Tuning an antibody against a Cytophagia phosphoribosylpyrophosphate synthetase

The target was a phosphoribosylpyrophosphate synthetase from Cytophagia, or possibly one domain of it, and the binder was an antibody Fv. Nothing here was measured: every structure and every effect on binding is a computed prediction.

Target sequence: MMKTNEETLSQVMATLNERGYKEQFELTEDGVNALASKQKFKPTDLKIIKKYRFDGMTNPGDESTLYSLESKGGLKGTLVISGDVNSEEHQTVLNQIPEE

Starting design: VH: QVQLVQSGAEVKKPGASVKVSCKASGYTFTFYNLNWMRQAPGQGLEWMGWINPYSGKTTYADKFQGRVTFTLDTSISTAYMELSRLRSDDTAVYYCARNSSGIIWGAYWGQGTLVTVSS VL: DVVMTQSPLSLPVTLGQPASISCRSSQSLLKRKGIILLHWYLQKPGQSPQLLIYLVLLRFSGVPDRFSGSGSGTDFTLKISRVEAEDVGVYYCMQALGGRATFGQGTKLEIK

Structure prediction before any mutation:
């Protein structure tokens, strides 16, 4: 079901967690780190399953995109990218992650 | 692993300045904002501001505006907080803390730097 | 500035019992559909603070599931379902609306 303006970012993330997306990911300059399992992934080791956009308040740093990701090995988790840290370097790495 | 290592304790006289360093490792320094907080003895946490290491943009809490400056040396992955015109009530442990994803604030903290201001 | 008010400021608890900490903001942290930047930290004795809960209700990596967060608007709650000895310390809420943070005063949790 498409997410409506009734749900916050944290509510969507909680739902994804219940569906098995329990890992928390962070971008690095050459890939993605899994915080809990401490694994490091190349972008091509992952696949974007779904994107969720959240418009914040009027401030530029309030915008965020949530990505649900799966690794080739079956690890499932989420990655959040905020507008205030969306540099060209972040976009270069993020754009290398294949979409489903 | 993400690590933030701060400079050692300092003792200063009123009216002086102090510069605390925060050396980052285990991640791409320019990817995540760094916050500065402080904690006076026996007191709570107080946010001083943040710096974006990519752009150099800073935001300072109103209380510190005009007395605090955040700077960077990206070649050594290090952030600095300088507080000027020190008063005795600036005695505190100063922390740097990295955000995780721009909306997850203070995910990783330095060990703290005690600054004592005494006449 | 958004003022964050915690209660109680001192919380003695018997081991194995639940604990609840309240945090109230001076203005709503929710504007429209979006993001509520409300986090909870624990500072154990002699340590730096550590992130427990972010975005009201999400546990940071490595945080036990006995910790939970809830709330909306101006009223937020951290709950510990069964307090353990390692949970001793000072708990802080923090908001970051508009990219500017403020902390609550802290709640000192002790085993009685």
């Amino acid at each position: 079901m498409m997410k409506t303006n009734e749900e916050t970012l944290s509510q969507v993330m909680a739902t994804l967690n219940e569906r098995g997306y329990k890992e928390q990911f962070e971008l690095t300059e050459d890939g993605v780190n899994a915080l809990a399992s401490k694994q490091k992934f190349k972008p091509t080791d992952l696949k974007i399953i779904k994107k969720y956009r959240f418009d914040g308040m009027t401030n530029p740093g309030d915008e965020s995109t949530l990505y649900s990701l799966e690794s080739k090995g079956g690890l499932k988790g989420t990655l959040v990218i905020s507008g205030d840290v969306n540099s060209e370097e972040h976009q270069t790495v993020l754009n290398q992650i294949p979409e489903e | 692993q993400v690590q933030l290592v701060q400079s050692g304790a300092e003792v200063k006289k009123p009216g002086a300045s102090v510069k605390v360093s925060c050396k980052a490792s285990g991640y791409t320094f320019t990817f995540y904002n760094l916050n500065w907080m402080r904690q006076a003895p026996g007191q709570g946490l107080e946010w001083m501001g943040w710096i974006n290491p990519y752009s150099g943009k800073t935001t300072y809490a109103d209380k510190f505006q005009g007395r605090v400056t955040f700077t960077l040396d990206t070649s050594i992955s290090t952030a600095y907080m300088e507080l000027s015109r020190l008063r005795s009530d600036d005695t505190a442990v100063y922390y740097c803390a990295r955000n995780s994803s721009g909306i997850i604030w203070g995910a990783y903290w330095g060990q703290g730097t005690l600054v004592t201001v005494s006449s | 500035d958004v003022v964050m008010t915690q209660s109680p400021l001192s919380l003695p608890v018997t081991l194995g019992q639940p604990a609840s900490i309240s945090c109230r903001s001076s203005q709503s942290l929710l504007k429209r559909k979006g993001i509520i930047l409300l986090h909870w930290y624990l500072q154990k004795p002699g340590q730096s603070p550590q992130l427990l809960i972010y975005l009201v209700l999400l546990r940071f990596s490595g945080v036990p599931d006995r910790f939970s967060g809830s709330g909306s608007g101006t009223d937020f709650t951290l709950k510990i379902s069964r307090v353990e000895a390692e949970d001793v310390g000072v708990y802080y809420c923090m908001q970051a609306l508009g990219g500017r943070a403020t902390f609550g005063q802290g709640t000192k949790l002790e085993i009685k």

Residues are numbered sequentially along each chain, not by an antibody scheme. The site on the target combined acidic residues, notably Glu26, Glu29 and Glu89, with nonpolar ones such as Leu9, Met13, Leu27, Leu35 and Val80. In the starting model, heavy-chain CDR-H1 lay against the target's Leu27 to Glu29 and the helix bearing Glu89 and His90, while CDR-H3 reached Glu26 and Val80. The light chain covered the target's helix from Leu9 to Ala14, along with Gln24 and Leu35.

Each mutant was built on and compared with the working design, meaning the best sequence so far, beginning with the starting one.

Mutant 1. Heavy-chain F31M+S101T moved predicted binding in neither direction. Met31 kept the phenylalanine's contacts with target Leu27, Thr28, Glu89 and His90, lost Glu29, and added a backbone hydrogen bond to His90. Thr101 settled against target Val80, which the serine had only grazed. New hydrogen bonds from heavy-chain Asn33 and Asn52 to target Asp84 also appeared, but there was no net gain and the pair was not kept.

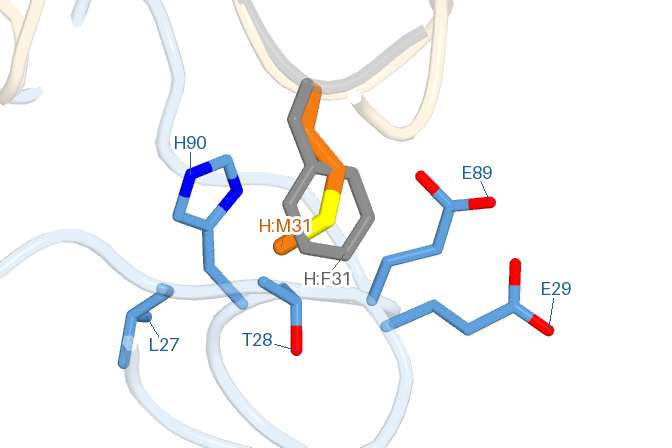
Heavy-chain F31M, with the old side chain in gray, the new one in orange, and target Leu27, Thr28, Glu29, Glu89 and His90 in blue. Throughout, dashed lines are the polar contacts of just the one model drawn; the text counts only contacts that most of the models share.

Mutant 2. For heavy-chain Y32F, the computed verdict on binding was steady. Tyr32 had hydrogen-bonded to the backbone of target Leu27. Phenylalanine, lacking the hydroxyl, gave up that bond and rested against target Glu26. Either the bond was worth little or the ring contact made up for it, and the tyrosine stayed.

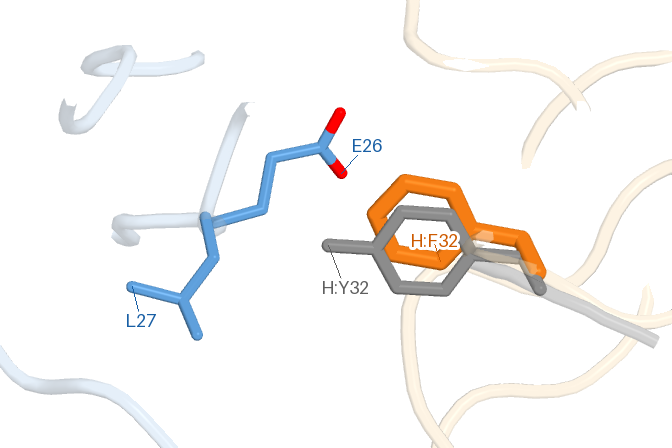
Heavy-chain Y32F beside target Glu26 and Leu27.

Mutant 3. Under heavy-chain T30S, predicted binding was preserved. Serine is threonine without the methyl group, and it made the same hydrogen bond to target Glu89. The methyl therefore seemed dispensable, though the working design was left as it was.

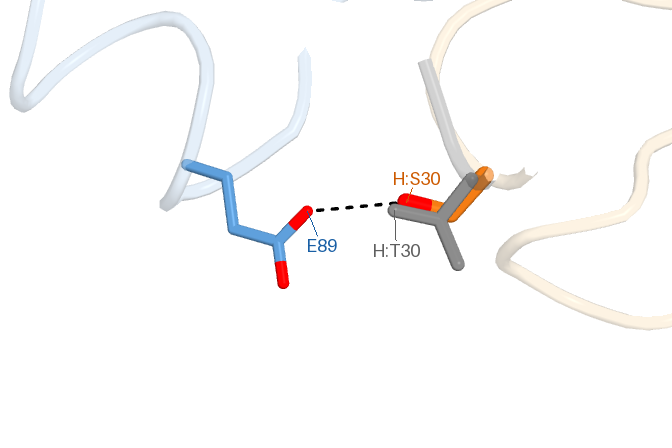
Heavy-chain T30S beside target Glu89.

Mutant 4. Light-chain Y54W, a framework mutation, shifted modelled binding neither up nor down. The tyrosine had touched target Met13 and Gln24 and hydrogen-bonded to the latter. Tryptophan held only Met13, and light-chain Leu58 lost touch with target Ala14. The larger ring may have compensated against the methionine, but it was not adopted.

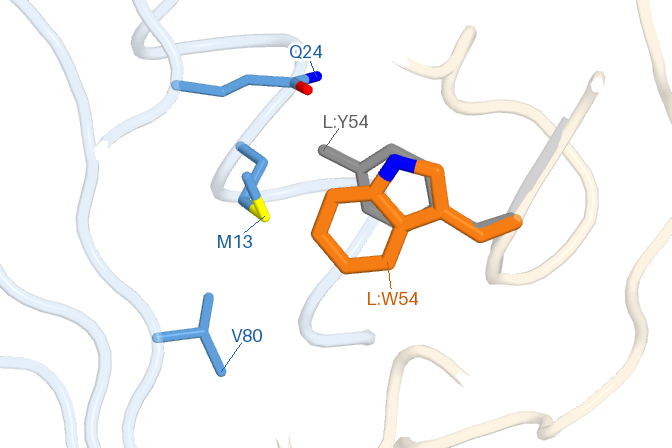
Light-chain Y54W with target Met13, Gln24 and Val80.

Mutant 5. With heavy-chain F31M alone, the verdict was no change in predicted binding. This time methionine reached all the phenylalanine's partners, target Leu27, Thr28, Glu29, Glu89 and His90, and its backbone bonded to His90. Heavy-chain Thr28 lost its hydrogen bond to the target's Glu29 backbone. One large nonpolar side chain apparently could stand in for another here, and Phe31 remained.

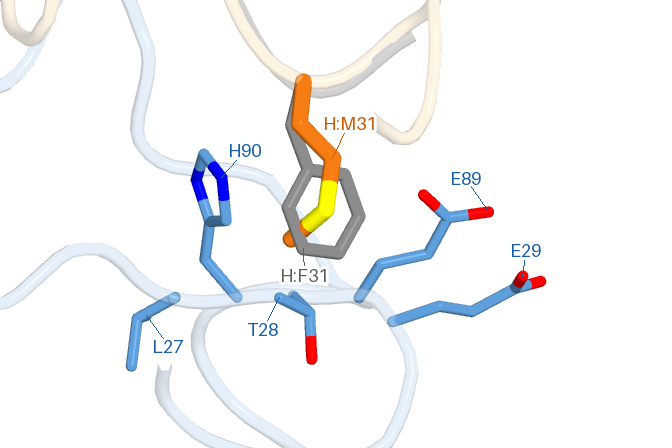
Heavy-chain F31M among target Leu27, Thr28, Glu29, Glu89 and His90.

Mutant 6. Under heavy-chain T28Y, predicted binding was impaired. Threonine had both leaned on target Glu29 and hydrogen-bonded to its backbone, whereas tyrosine only leaned on it. Mutant 5 had lost the same bond at no net cost, so that loss was probably not the whole story. A bulky, uncharged ring may simply have suited this acidic spot poorly.

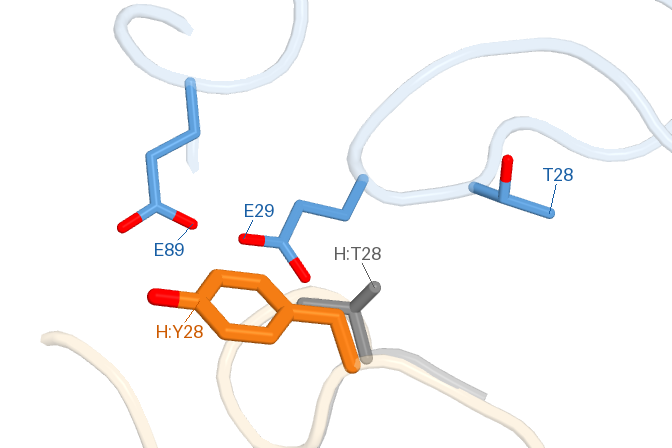
Heavy-chain T28Y with target Thr28, Glu29 and Glu89.

Mutant 7. Heavy-chain G102M sent computed binding downward. The CDR-H3 glycine had only brushed target Ser82 and Val85, while methionine pressed against Gly61 and Ser82 and made a backbone hydrogen bond to Ser82. These added contacts did not explain the decline. Perhaps the loop needed glycine's small size or backbone freedom.

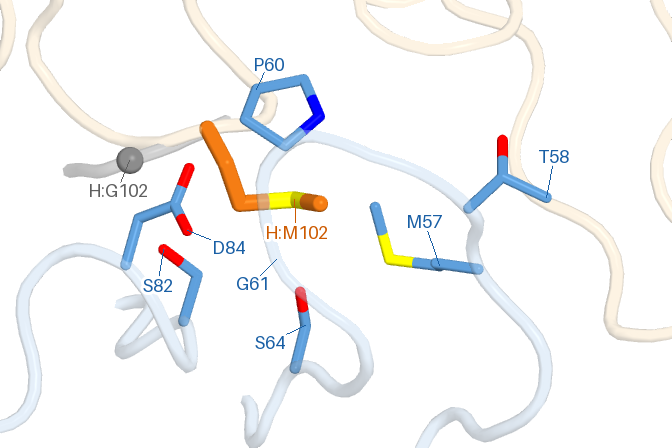
Heavy-chain G102M with nearby target residues, including Pro60, Gly61, Ser82 and Asp84.

Mutant 8. For heavy-chain F31R, the verdict was much worse predicted binding. Arginine formed a salt bridge with target Glu89 and hydrogen bonds to His90 and the Thr28 backbone, but abandoned the ring's contacts with Leu27 and Glu29. Heavy-chain Thr28 also lost its hydrogen bond, and light-chain Phe60 came away from target Leu35. The new polar bonds probably could not repay the lost nonpolar contact and the cost of pulling a charge out of water.

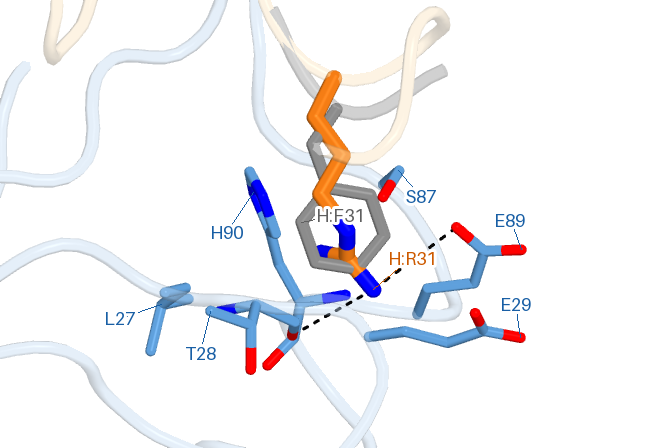
Heavy-chain F31R among target Leu27, Thr28, Glu29, Ser87, Glu89 and His90.

Mutant 9. Under light-chain L29F, modelled binding was maintained. Neither leucine nor phenylalanine at this CDR-L1 position made lasting contact with the target. Sitting in a binding loop does not guarantee a place in the interface, and the leucine stayed.

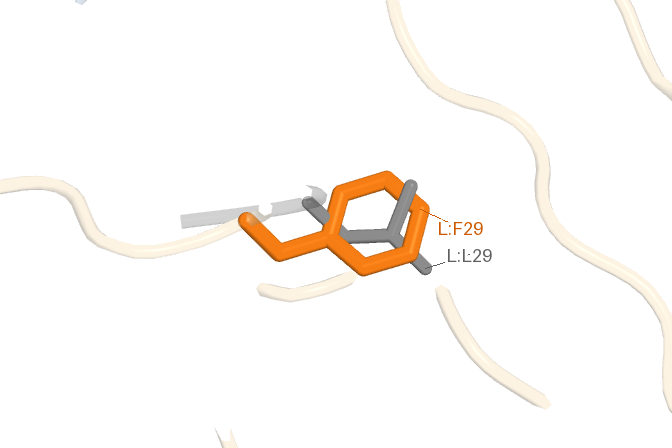
Light-chain L29F, with no target residue close enough to draw.

Mutant 10. Light-chain F60L moved predicted binding down. The CDR-L2 phenylalanine had rested on target Leu35, but its replacement lost that contact and merely skimmed Gln24. Light-chain Leu57 also parted from target Ser10. Being hydrophobic was apparently not enough, and the position seemed to need the ring's reach or shape.

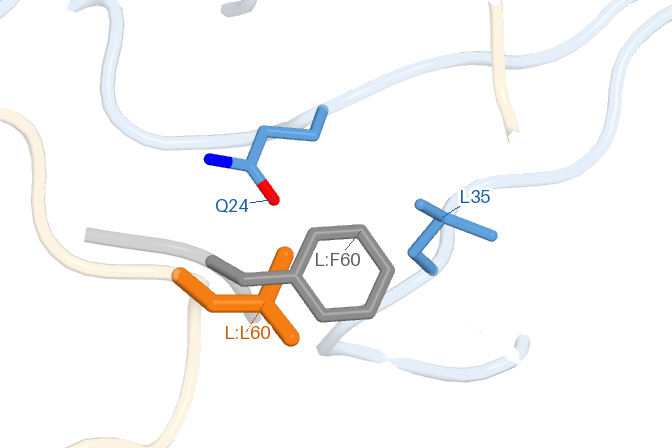
Light-chain F60L with target Gln24 and Leu35.

Mutant 11. For light-chain G98L, the computed binding verdict was steady. The CDR-L3 glycine had no stable partner on the target, and leucine came only into glancing contact with target Asn59. There seemed to be room for a side chain but little for it to hold, and the mutation was dropped.

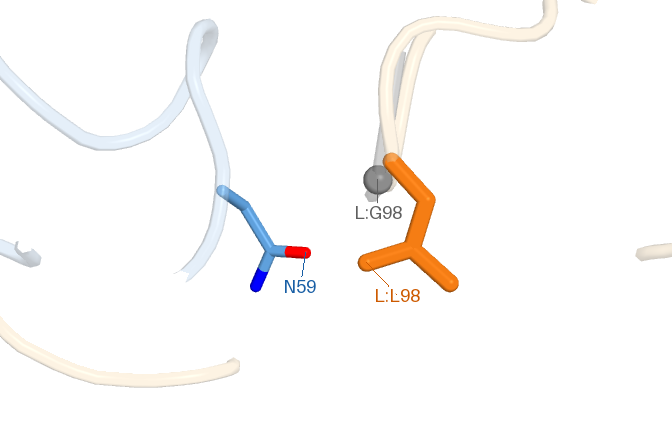
Light-chain G98L near target Asn59.

Mutant 12. Under light-chain L29M, predicted binding was preserved. Methionine, like leucine and phenylalanine before it, found no lasting target contact, and it was not kept. A hydrogen bond appeared between heavy-chain Asn52 and the target's Asp84 backbone, but it had turned up in both neutral and poorer mutants and so said little about the outcome.

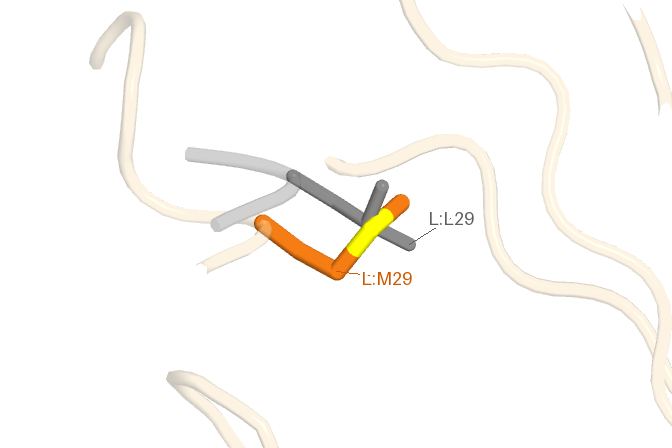
Light-chain L29M, with no target residue near enough to show.

Mutant 13. Light-chain G34R moved predicted binding upward. The CDR-L1 glycine had offered only a backbone-to-backbone hydrogen bond with target Leu9. Arginine kept it, added hydrogen bonds to the backbone of target Thr4, Asn5 and Glu7, and lay against Asn5 and Phe54. Next door, light-chain Lys33 gained a salt bridge with target Asp62, and light-chain Ile35 met target Phe54. A long side chain tipped with hydrogen-bond donors plausibly suited the free carbonyls of this target loop. The mutant became the working design.

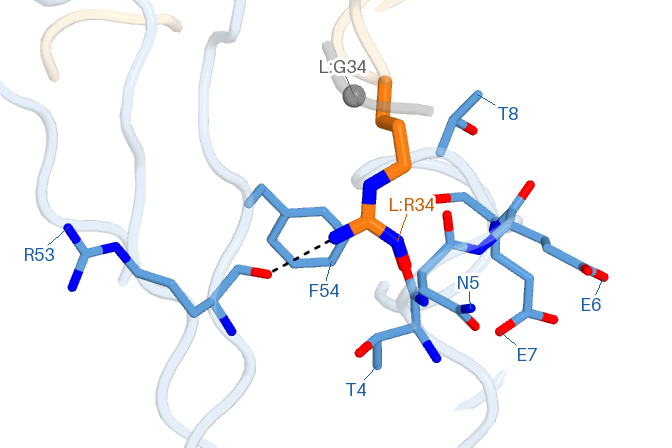
Light-chain G34R with target Thr4 through Thr8, Arg53 and Phe54.

Mutant 14. For heavy-chain I103L, the verdict was improved binding in the model. Isoleucine had touched target Leu9 and Val80, whereas leucine sat against Val80 and Ser82. Heavy-chain Gly102 lost a backbone hydrogen bond to target Ser82, and light-chain Leu55 lost contact with target Leu9, so the contacts alone did not account for the gain. Branching one carbon farther out may have given a more comfortable fit. I103L was carried forward with G34R.

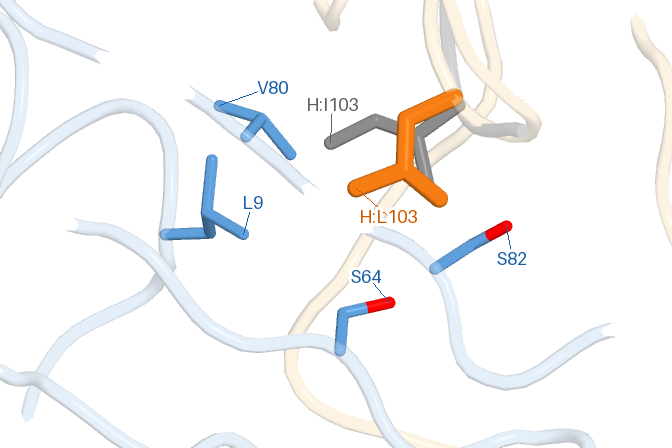
Heavy-chain I103L with target Leu9, Ser64, Val80 and Ser82.

Mutant 15. Under light-chain R59S, expected binding was about the same. This CDR-L2 residue hydrogen-bonded to target Gln24 through its own backbone, and serine did so just as arginine had. The side chain seemed to matter little, and the working design kept its arginine.

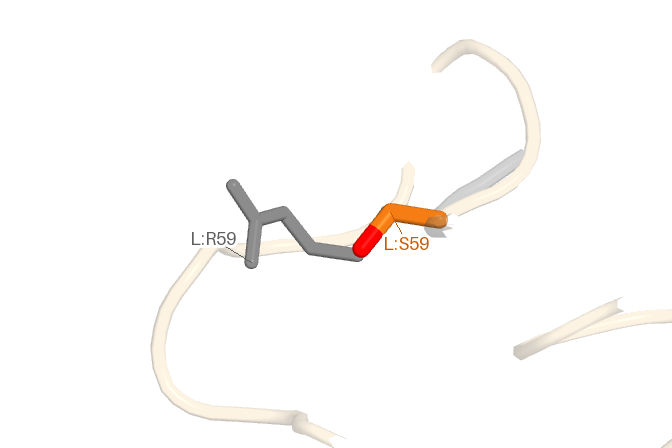
Light-chain R59S, with no target residue close enough to draw.

Mutant 16. Heavy-chain T28K+T30S sent predicted binding up. Lys28 stayed against target Glu29 and traded threonine's hydrogen bond for salt bridges with Glu29 and Glu89, while Ser30 retained the hydrogen bond to Glu89. Elsewhere, heavy-chain Tyr108 gained a hydrogen bond to target Glu26, and light-chain Leu58 left target Ala14. T30S had been neutral on the starting design, which hinted that a positive charge between the glutamates helped, but T28K was never tried alone. Both mutations entered the working design.

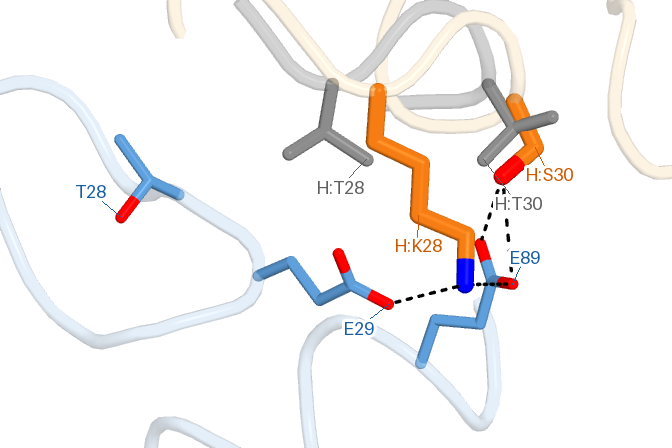
Heavy-chain T28K+T30S with target Thr28, Glu29 and Glu89.

Mutant 17. For heavy-chain Y108E, the computed verdict was sharply worsened binding. The tyrosine's hydrogen bond to target Glu26 vanished, and glutamate found no steady partner. Heavy-chain Ser101 picked up contacts with target Phe25 and Glu26, but heavy-chain Lys28 lost its bridge to target Glu89 and heavy-chain Leu103 slipped off target Val80. Repulsion between the new carboxylate and target Glu26 was a likely cause, possibly along with the loss of the ring.

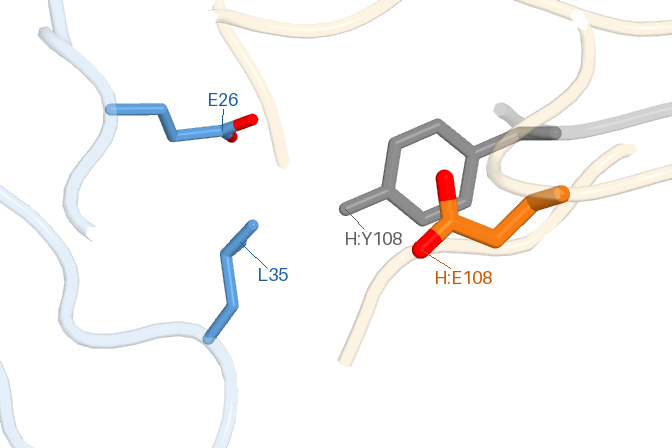
Heavy-chain Y108E with target Glu26 and Leu35.

Mutant 18. Under heavy-chain F31G, predicted binding was severely impaired. The phenylalanine's contacts with target Leu27, Thr28, Glu29, Glu89 and His90 gave way to just a backbone hydrogen bond to Asn86. Heavy-chain Ser30 and Tyr54 also lost hold of target Glu89, although heavy-chain Lys28 and Tyr32 gained contacts nearby. Taken with the methionine and arginine results, this suggested that position 31 needed both bulk and nonpolar character.

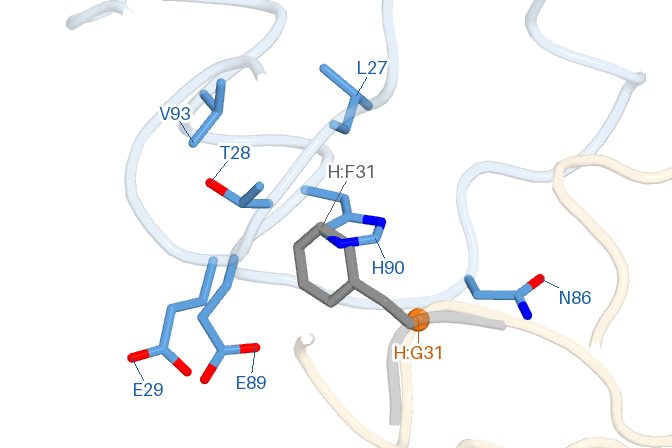
Heavy-chain F31G among target Leu27, Thr28, Glu29, Asn86, Glu89, His90 and Val93.

The best design overall was mutant 16, carrying heavy-chain T28K+T30S+I103L and light-chain G34R. It was predicted to bind far better than the starting design, and its interface was modelled with confidence.

Final design: VH: QVQLVQSGAEVKKPGASVKVSCKASGYKFSFYNLNWMRQAPGQGLEWMGWINPYSGKTTYADKFQGRVTFTLDTSISTAYMELSRLRSDDTAVYYCARNSSGLIWGAYWGQGTLVTVSS VL: DVVMTQSPLSLPVTLGQPASISCRSSQSLLKRKRIILLHWYLQKPGQSPQLLIYLVLLRFSGVPDRFSGSGSGTDFTLKISRVEAEDVGVYYCMQALGGRATFGQGTKLEIK

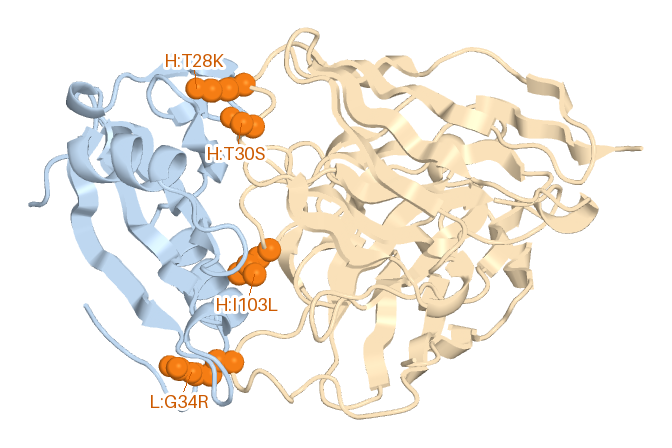
The whole final complex, with the target in pale blue, the binder in pale orange, and the side chains that differ from the start as orange spheres.

Against this target, the predictions favor well-fitted nonpolar side chains at a few positions. Heavy-chain 31 calls for phenylalanine or methionine to span target Leu27 and His90. Light-chain 60 does better with phenylalanine than leucine against target Leu35, and heavy-chain 103 does better with leucine than isoleucine beside target Val80.

Around those anchors, the models favor positive charges and hydrogen-bond donors. Heavy-chain Lys28 and Ser30 together face target Glu29 and Glu89, while heavy-chain Arg98, Ser100 and Tyr108 engage target Glu26, though Arg98 and Ser100 were never varied. Light-chain Arg34 reaches the backbone of the loop near the target's N-terminus.

The predictions argue against glutamate at heavy-chain 108, arginine or glycine at heavy-chain 31, tyrosine at heavy-chain 28, and methionine in place of heavy-chain Gly102. They show little to gain from the changes tried at light-chain 29, 59 and 98, where side chains hardly meet the target. They also warn against judging a mutation by its new contacts alone: even a salt bridge to target Glu89 accompanied a large predicted loss when it came at the expense of a nonpolar anchor.